User: The target is an RloB family protein from Ligilactobacillus ruminis.

Target sequence: MSRKSRNKPLSKVITIYCEGESEVAYFKMLGRKYRKLKTIHTDKVKVKSLDANGISILEEAYRQESNKGKKSEEVYVAFDRDDMRDDEVARCVKYANMRGYKILFSSISFEIWILLHFEEVGRQYTNEQLTKKLSGEKYFGTNYAKFKGNSYDKFLYDKVTDAKKNGDKLLKCNANLISDNPYTNISSEIGNIFQTEIF

Starting minibinder: NREEREARRKLEEFERIFRQIQRNAGRVSLATNIRRLQDLAQAIALYFATVTNAPDLEARGKRLLRRIDAEIERLNRRLQ

Folding the sequences together gives this model.
């Protein structure tokens, strides 16, 4: 531990464990954005990728947290519904509750949240449909499948306010994490994670 | 209800295993003790992830998990 870290007062550590590189790139963008808007500690929000899915990502998040020297005060785990059944999602929710973890969950996938940066979402999409839509000139203007995992800053940094508004609207209509599609609760947690009212 | 009775029995079993791990701690390395505790914590969380109608037993399970995690933290500090 560095001398500067040892001298910090009681800093909170919030860790976001992510299934994929897209989630990592996105939450790191938010970290950069909100660090710029606040004069606070650089280590407050950590973002890590885990090679796991479903309940296994929650189990792996526990292994990571259990082996840490400095415990996270809050743990978020970001992953997609994909093809999970309702009972599988429910099991993930119950596991997270047993651990005191929060789930950042998107059905069918994280790209629902990405699309909300550009427009309202009121219908279901497959992953193929999302990829094709996001590749359009109105969105990323390039093959999104090849873009995934790269920096979102050019496209999304200035659209987070829109995403929050559109995401909150979707969440009002589709509030059931276990069964609703499309669904995402990311809009409801950004303010808590980054301790901000400005998006 | 039947689910509550089954959950109570499982919780008692988990508590017994925790006490056994603690009693045997001096016979194995710190790393082995930590792994045994982590495995127990996973078993508890996975079991209660399948339980739908036993909120009081779920709350007891969470308290047991906090006790196990506190012990793991104590052992991790000894490794440093």
């Amino acid at each position: 531990m560095s001398r500067k870290s040892r001298n910090k007062p009681l800093s909170k550590v919030i860790t976001i464990y992510c299934e994929g590189e897209s989630e990592v790139a996105y939450f790191k963008m938010l970290g950069r954005k909100y660090r710029k808007l606040k004069t606070i500690h650089t280590d407050k929000v950590k973002v890590k990728s885990l090679d796991a899915n479903g309940i296994s990502i929650l189990e792996e998040a526990y292994r990571q947290e259990s082996n840490k020297g400095k415990k996270s005060e809050e743990v978020y785990v970001a992953f997609d519904r994909d093809d999970m059944r309702d009972d599988e999602v429910a099991r993930c929710v119950k596991y997270a509750n047993m651990r005191g973890y929060k789930i950042l969950f998107s059905s069918i996938s994280f790209e629902i949240w990405i699309l909300l940066h550009f427009e309202e979402v009121g219908r279901q999409y497959t992953n193929e449909q999302l990829t094709k839509k996001l590749s359009g000139e109105k969105y990323f203007g390039t093959n999104y499948a090849k873009f995934k995992g790269n920096s979102y800053d050019k496209f999304l940094y200035d659209k987070v306010t829109d995403a929050k508004k559109n995401g909150d609207k979707l969440l009002k209509c589709n509030a059931n994490l276990i069964s609703d599609n499309p669904y995402t609760n990311i809009s409801s947690e950004i303010g808590n994670i980054f301790q901000t009212e400005i998006f | 209800n039947r689910e509550e009775r089954e959950a109570r029995r499982k919780l008692e079993e988990f508590e017994r295993i925790f006490r056994q791990i603690q009693r045997n701690a001096g016979r194995v390395s710190l790393a082995t003790n930590i792994r045994r505790l982590q495995d127990l914590a996973q078993a508890i969380a996975l079991y209660f992830a399948t339980v739908t109608n036993a909120p009081d037993l779920e709350a007891r399970g969470k308290r047991l998990l906090r006790r196990i995690d506190a012990e793991i933290e104590r052992l991790n500090r000894r490794l440093q």

Advisor: All structures and binding changes here are computational predictions, not observations.

User: Does mutating binder glutamine 42 to asparagine, valine 51 to threonine and proline 55 to serine tighten binding?

Advisor: No, predicted binding is far weaker. In the binder's second helix, Gln42 reaches target Glu59, Tyr62, Tyr95 and Arg99; the shorter Asn42 loses Tyr62 and Arg99. Thr51 keeps the loop's backbone hydrogen bond to target Lys94, and position 55 makes no lasting contact. Lost reach may matter, but no mutation is isolated.

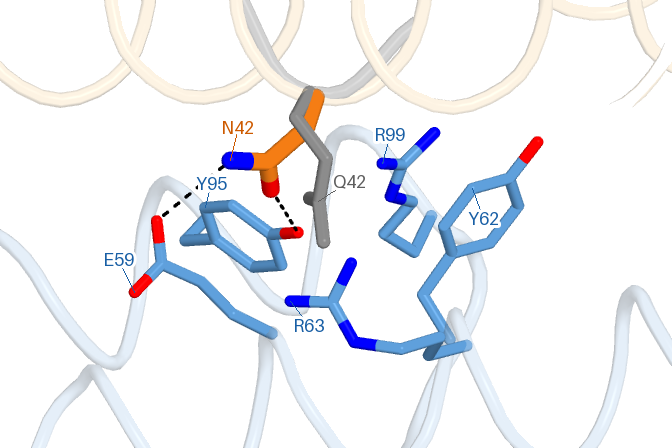
Glutamine 42 (gray) to asparagine (orange), with target Glu59, Tyr62, Tyr95 and Arg99 (blue). Throughout, dashed lines are the polar contacts of just the one model drawn; only those that persist from model to model count as bonds in the text.

User: Tell me whether phenylalanine 48 to asparagine with asparagine 76 to leucine improves affinity.

Advisor: No, predicted affinity drops sharply, and the binder cannot be placed reliably. Its Phe48 originally rests against target Met98, while Asn76 hydrogen-bonds to the backbone of target Ser66. Reversing their polarities probably undermines both contacts.

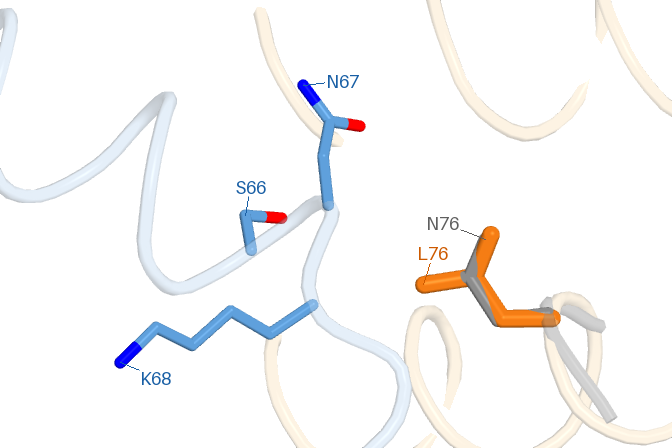
Asparagine 76 to leucine, overlaid on the earlier pose, with target Ser66, Asn67 and Lys68.

User: True or false: asparagine 33 to threonine, alanine 41 to serine and threonine 50 to aspartate would favor binding.

Advisor: False; predicted binding is about the same, so the starting design stays. Binder Ser41 adds hydrogen bonds to target Tyr62 and Arg99, Asp50 forms a salt bridge with target Arg91, and position 33 has no steady partner. The contacts don't explain why nothing is gained.

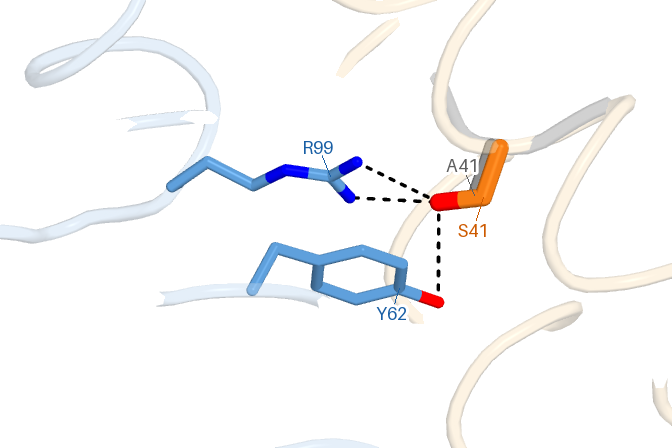
Alanine 41 to serine, with target Tyr62 and Arg99.

User: Does leucine 46 to arginine with alanine 49 to tyrosine bind more tightly?

Advisor: No, far less tightly in the prediction, with no dependable pose. Binder Leu46 normally lies against target Ile55, Glu59 and Tyr95, and Ala49 against target Lys94 and Tyr95. Added charge and bulk plausibly disrupt this close packing.

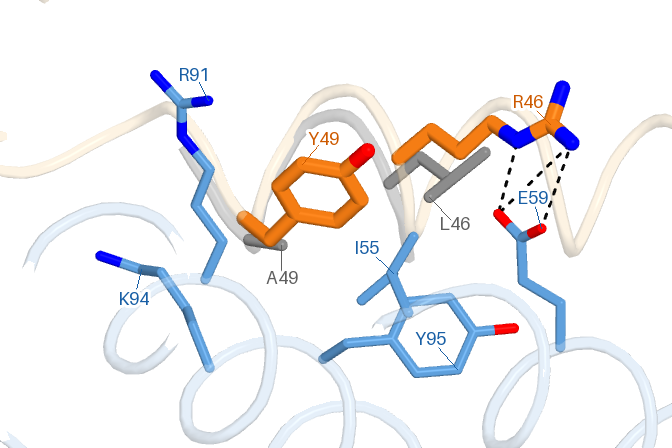
Leucine 46 to arginine and alanine 49 to tyrosine, with target Ile55, Glu59, Lys94 and Tyr95.

User: Do threonine 50 to aspartate, threonine 52 to aspartate and leucine 57 to glutamine improve affinity?

Advisor: Yes, predicted affinity improves, and this becomes the working design. Binder Asp50 forms a salt bridge with target Arg91, which threonine only grazes. Loop residue 52, previously unengaged, pairs with target Lys94 as binder Glu58 loses that bridge. Position 57 makes no lasting contact. Acids seem to suit this basic patch, though the credit belongs to all three mutations together.

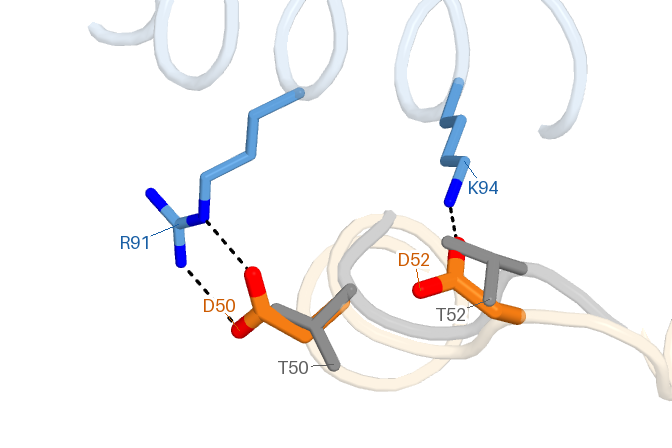
Threonines 50 and 52 to aspartate, with target Arg91 and Lys94.

User: True or false: relative to the working design, phenylalanine 48 to isoleucine with isoleucine 72 to aspartate would favor binding.

Advisor: False; it is predicted to disfavor binding strongly, and the pose is uncertain. Binder Ile48 may cover target Met98 less well than the ring does. Binder Ile72 only brushes target Tyr62 and Ser66, but aspartate there could destabilize the third helix.

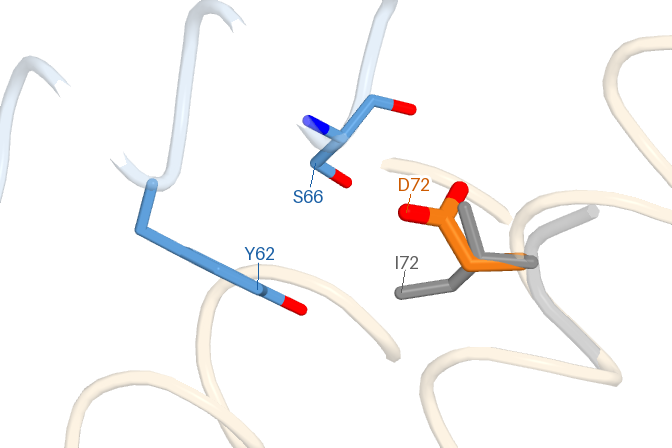
Isoleucine 72 to aspartate, overlaid on the earlier pose, with target Tyr62 and Ser66.

User: Does alanine 41 to lysine with valine 51 to leucine tighten binding?

Advisor: No, modelled binding is far weaker, without a reliable placement. Binder Ala41 sits against target Tyr62 and Arg99, where lysine could bring crowding and charge repulsion. Leu51 might also disturb the loop's backbone bond to target Lys94.

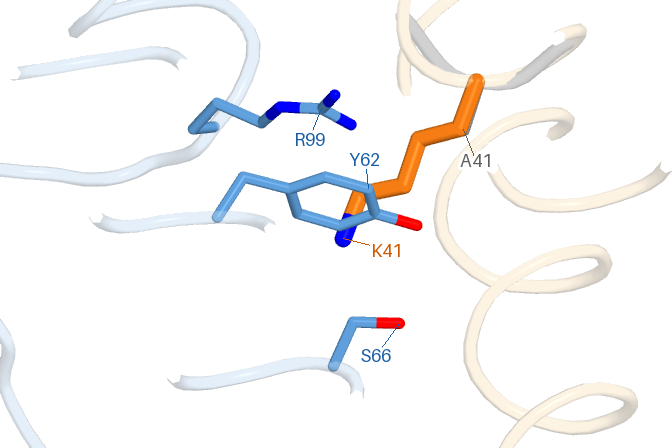
Alanine 41 to lysine, overlaid on the earlier pose, with target Tyr62, Ser66 and Arg99.

User: Tell me whether alanine 49 to threonine with leucine 65 to tyrosine improves affinity.

Advisor: No, computed affinity falls steeply, and the arrangement is unclear. Binder Ala49 nestles against target Lys94 and Tyr95, and binder Leu65 against target Met98. Both replacements are larger and more polar, and may not fit.

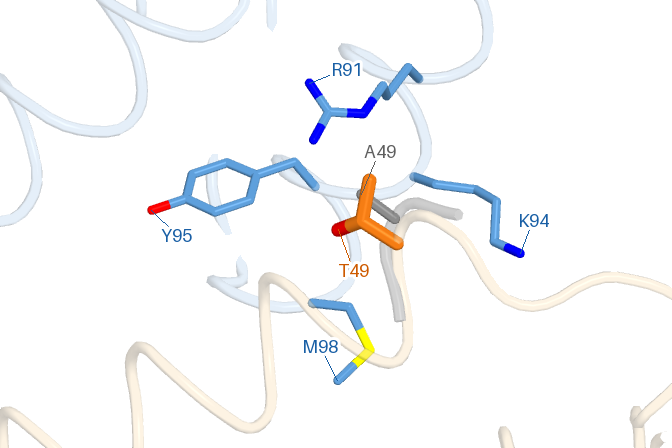
Alanine 49 to threonine, with target Arg91, Lys94, Tyr95 and Met98.

User: True or false: valine 51 to threonine with glycine 61 to alanine would favor binding.

Advisor: False; it is expected to disfavor binding greatly. Binder Thr51 retains the backbone bond to target Lys94, and Ala61, like glycine, hardly meets target Met98. These contacts leave the loss unexplained.

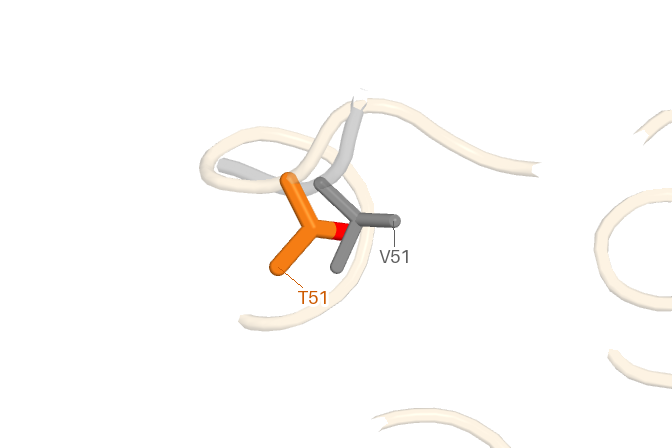
Valine 51 to threonine in the binder.

User: Does aspartate 39 to glutamate with aspartate 69 to leucine bind more tightly?

Advisor: No, much less tightly by prediction, with no trustworthy pose. Binder Asp39 has no steady target partner, but Asp69 hydrogen-bonds to target Tyr62. Leucine's side chain cannot make that bond, which may contribute.

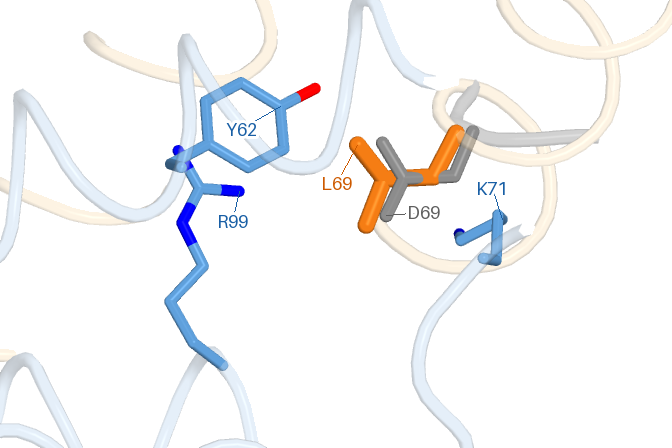
Aspartate 69 to leucine, overlaid on the earlier pose, with target Tyr62, Lys71 and Arg99.

User: Do alanine 45 to isoleucine, phenylalanine 48 to leucine and alanine 49 to methionine improve affinity?

Advisor: No, predicted affinity drops. Binder Ile45 extends beyond target Tyr95 to Met98 and Arg99, Met49 adds target Arg91 and Met98, and Leu48 keeps Met98. However, binder Leu46 loses target Ile55 and Glu59, Ala41 loses its backbone bond to target Arg99, and binder Arg35 nears the like-charged target Arg63. Extra bulk seems to shift the helix.

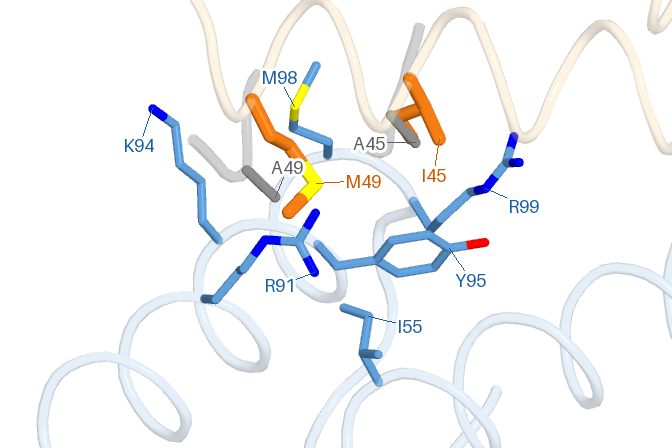
Alanine 45 to isoleucine and alanine 49 to methionine, with target Lys94, Tyr95, Met98 and Arg99.

User: True or false: leucine 46 to lysine with aspartate 50 to glutamate would favor binding.

Advisor: False; modelled binding suffers badly. Binder Lys46 gains a salt bridge to target Glu59 but gives up Ile55. Glu50 still pairs with target Arg91, while Ala49 stops packing against target Lys94. The new charge pair apparently cannot replace the lost packing.

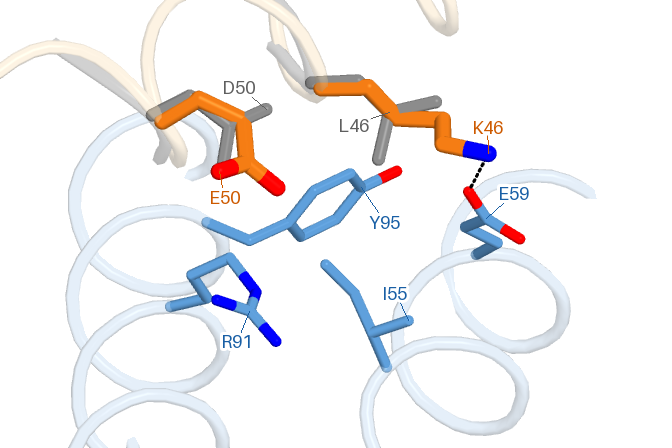
Leucine 46 to lysine and aspartate 50 to glutamate, with target Ile55, Glu59 and Arg91.

User: Does asparagine 1 to serine with alanine 41 to serine tighten binding?

Advisor: Yes, predicted binding is tighter, and both join the working design. Binder Ser41 keeps alanine's contacts and adds hydrogen bonds to target Tyr62 and Arg99, although binder Asp69 loses its packing against Tyr62. Position 1 has no lasting contact. The small hydroxyl plausibly helps, but it brings no net gain in the earlier combination, so context may matter.

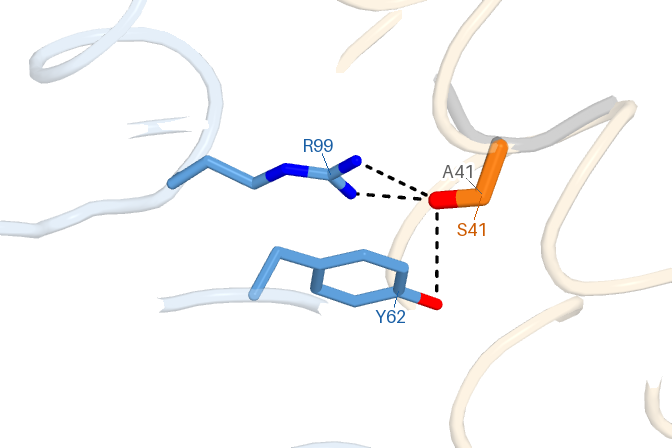
Alanine 41 to serine, with target Tyr62 and Arg99.

User: Tell me whether valine 51 to leucine, leucine 65 to glutamate and isoleucine 72 to serine improve affinity.

Advisor: No, expected affinity plunges, and the pose is unresolved. Binder Glu65 puts charge where leucine meets the nonpolar target Met98, a likely mismatch. Changing Val51, bonded to target Lys94, or the peripheral Ile72 could also hurt.

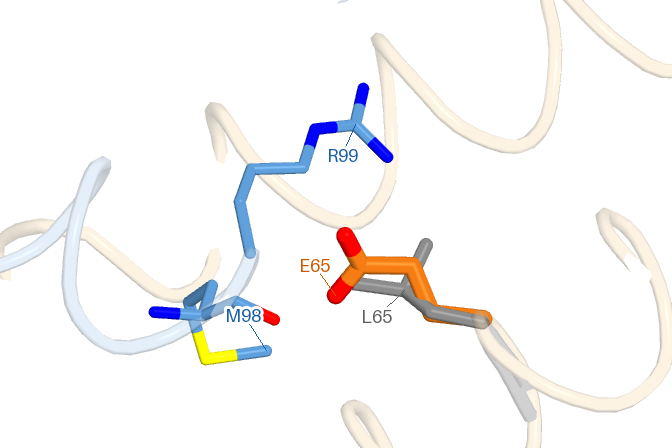
Leucine 65 to glutamate, overlaid on the earlier pose, with target Met98 and Arg99.

User: True or false: leucine 46 to arginine with aspartate 50 to glutamate would favor binding.

Advisor: False; it strongly disfavors predicted binding. Binder Arg46 trades leucine's packing for a salt bridge to target Glu59, close to the positive target Arg63. Glu50 holds target Arg91, but Ala49 loses target Lys94 and Glu73 loses target Lys71. Again, charge seems a poor substitute for leucine.

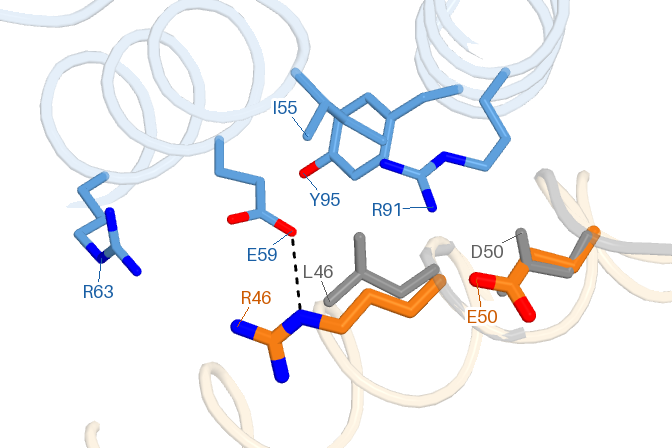
Leucine 46 to arginine and aspartate 50 to glutamate, with target Glu59, Arg63 and Arg91.

User: Does aspartate 69 to glutamate with glutamate 73 to glutamine bind more tightly?

Advisor: No, less tightly in the model. The longer binder Glu69 loses the hydrogen bond to target Tyr62, and neutral Gln73 loses the salt bridge to target Lys71. Length, charge or both appear to matter along the third helix. Binder Leu46 also slips off target Ile55.

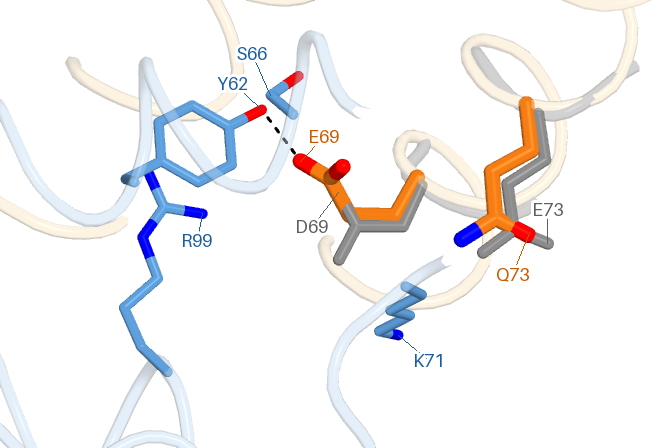
Aspartate 69 to glutamate and glutamate 73 to glutamine, with target Tyr62 and Lys71.

User: Does leucine 46 to valine with phenylalanine 48 to tyrosine improve affinity?

Advisor: No, predicted affinity drops a long way. Binder Val46 keeps target Tyr95 but misses Ile55 and Glu59, while Tyr48 still meets target Met98. Binder Glu58 regains its bridge to target Lys94, but Glu73 loses its bridge to target Lys71. Position 46 probably needs reach as well as hydrophobicity.

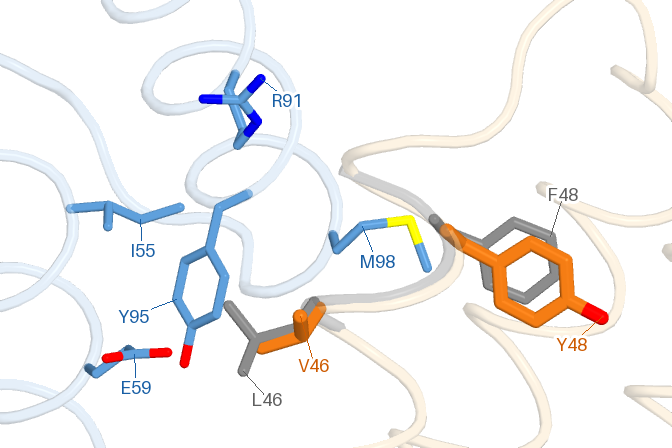
Leucine 46 to valine and phenylalanine 48 to tyrosine, with target Ile55, Glu59, Tyr95 and Met98.

User: True or false: arginine 36 to glutamine with alanine 54 to valine would favor binding.

Advisor: True, by prediction, and both are kept. Neither position steadily contacts the target before or after. Binder Ala49 gains a backbone hydrogen bond to target Lys94, and Glu58 settles against target Met98, so the effect may be indirect; its cause is unclear.

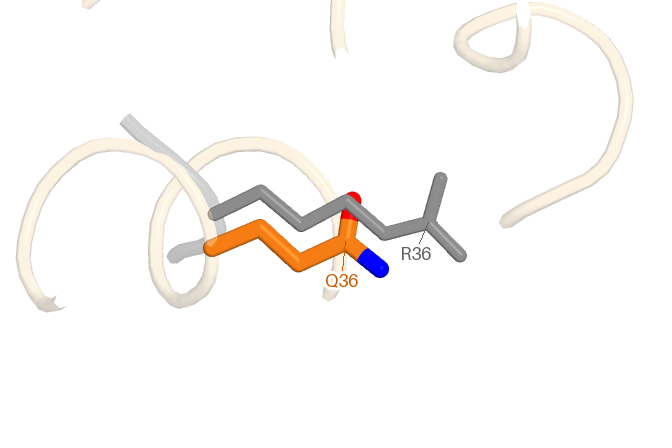
Arginine 36 to glutamine in the binder.

User: Which design is best overall?

Advisor: This one, predicted to bind far better than the start: SREEREARRKLEEFERIFRQIQRNAGRVSLATNIRQLQDLSQAIALYFADVDNVPDQEARGKRLLRRIDAEIERLNRRLQ

It carries Ser1, Gln36, Ser41, Asp50, Asp52, Val54 and Gln57.

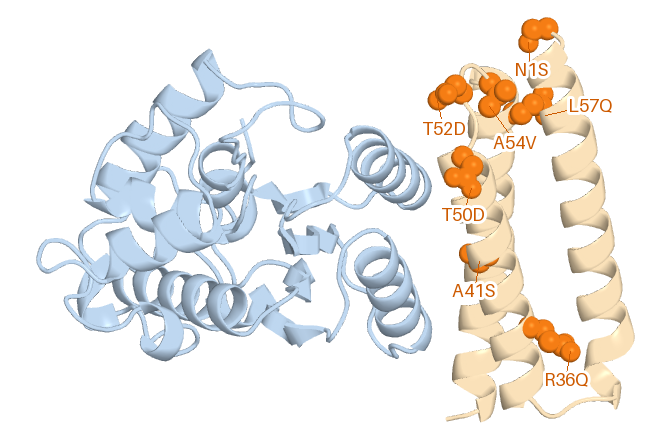
The final complex, with the target pale blue, the binder pale orange and mutated side chains as orange spheres.

User: What does this target want from a binder?

Advisor: The predictions favor a closely fitted nonpolar center: binder Leu46 against target Ile55 and Tyr95, small alanines at 45 and 49 beside Tyr95, and binder Phe48 and Leu65 on target Met98.

Around it, they favor polar side chains of matching length. Binder Ser41 and Gln42 engage target Tyr62 and Arg99, binder Gln38 and Asn76 bond to target Ser66, and binder Asp69 bonds to Tyr62. Acids at binder positions 50, 52 and 73 meet target Arg91, Lys94 and Lys71, respectively.

Because the mutations come in groups, individual preferences remain inferences. The predictions argue against charge or a shorter side chain at 46, bulk at 41, 45 and 49, and polar replacements facing target Met98. Every design that replaces binder Phe48 or Val51 also fares worse.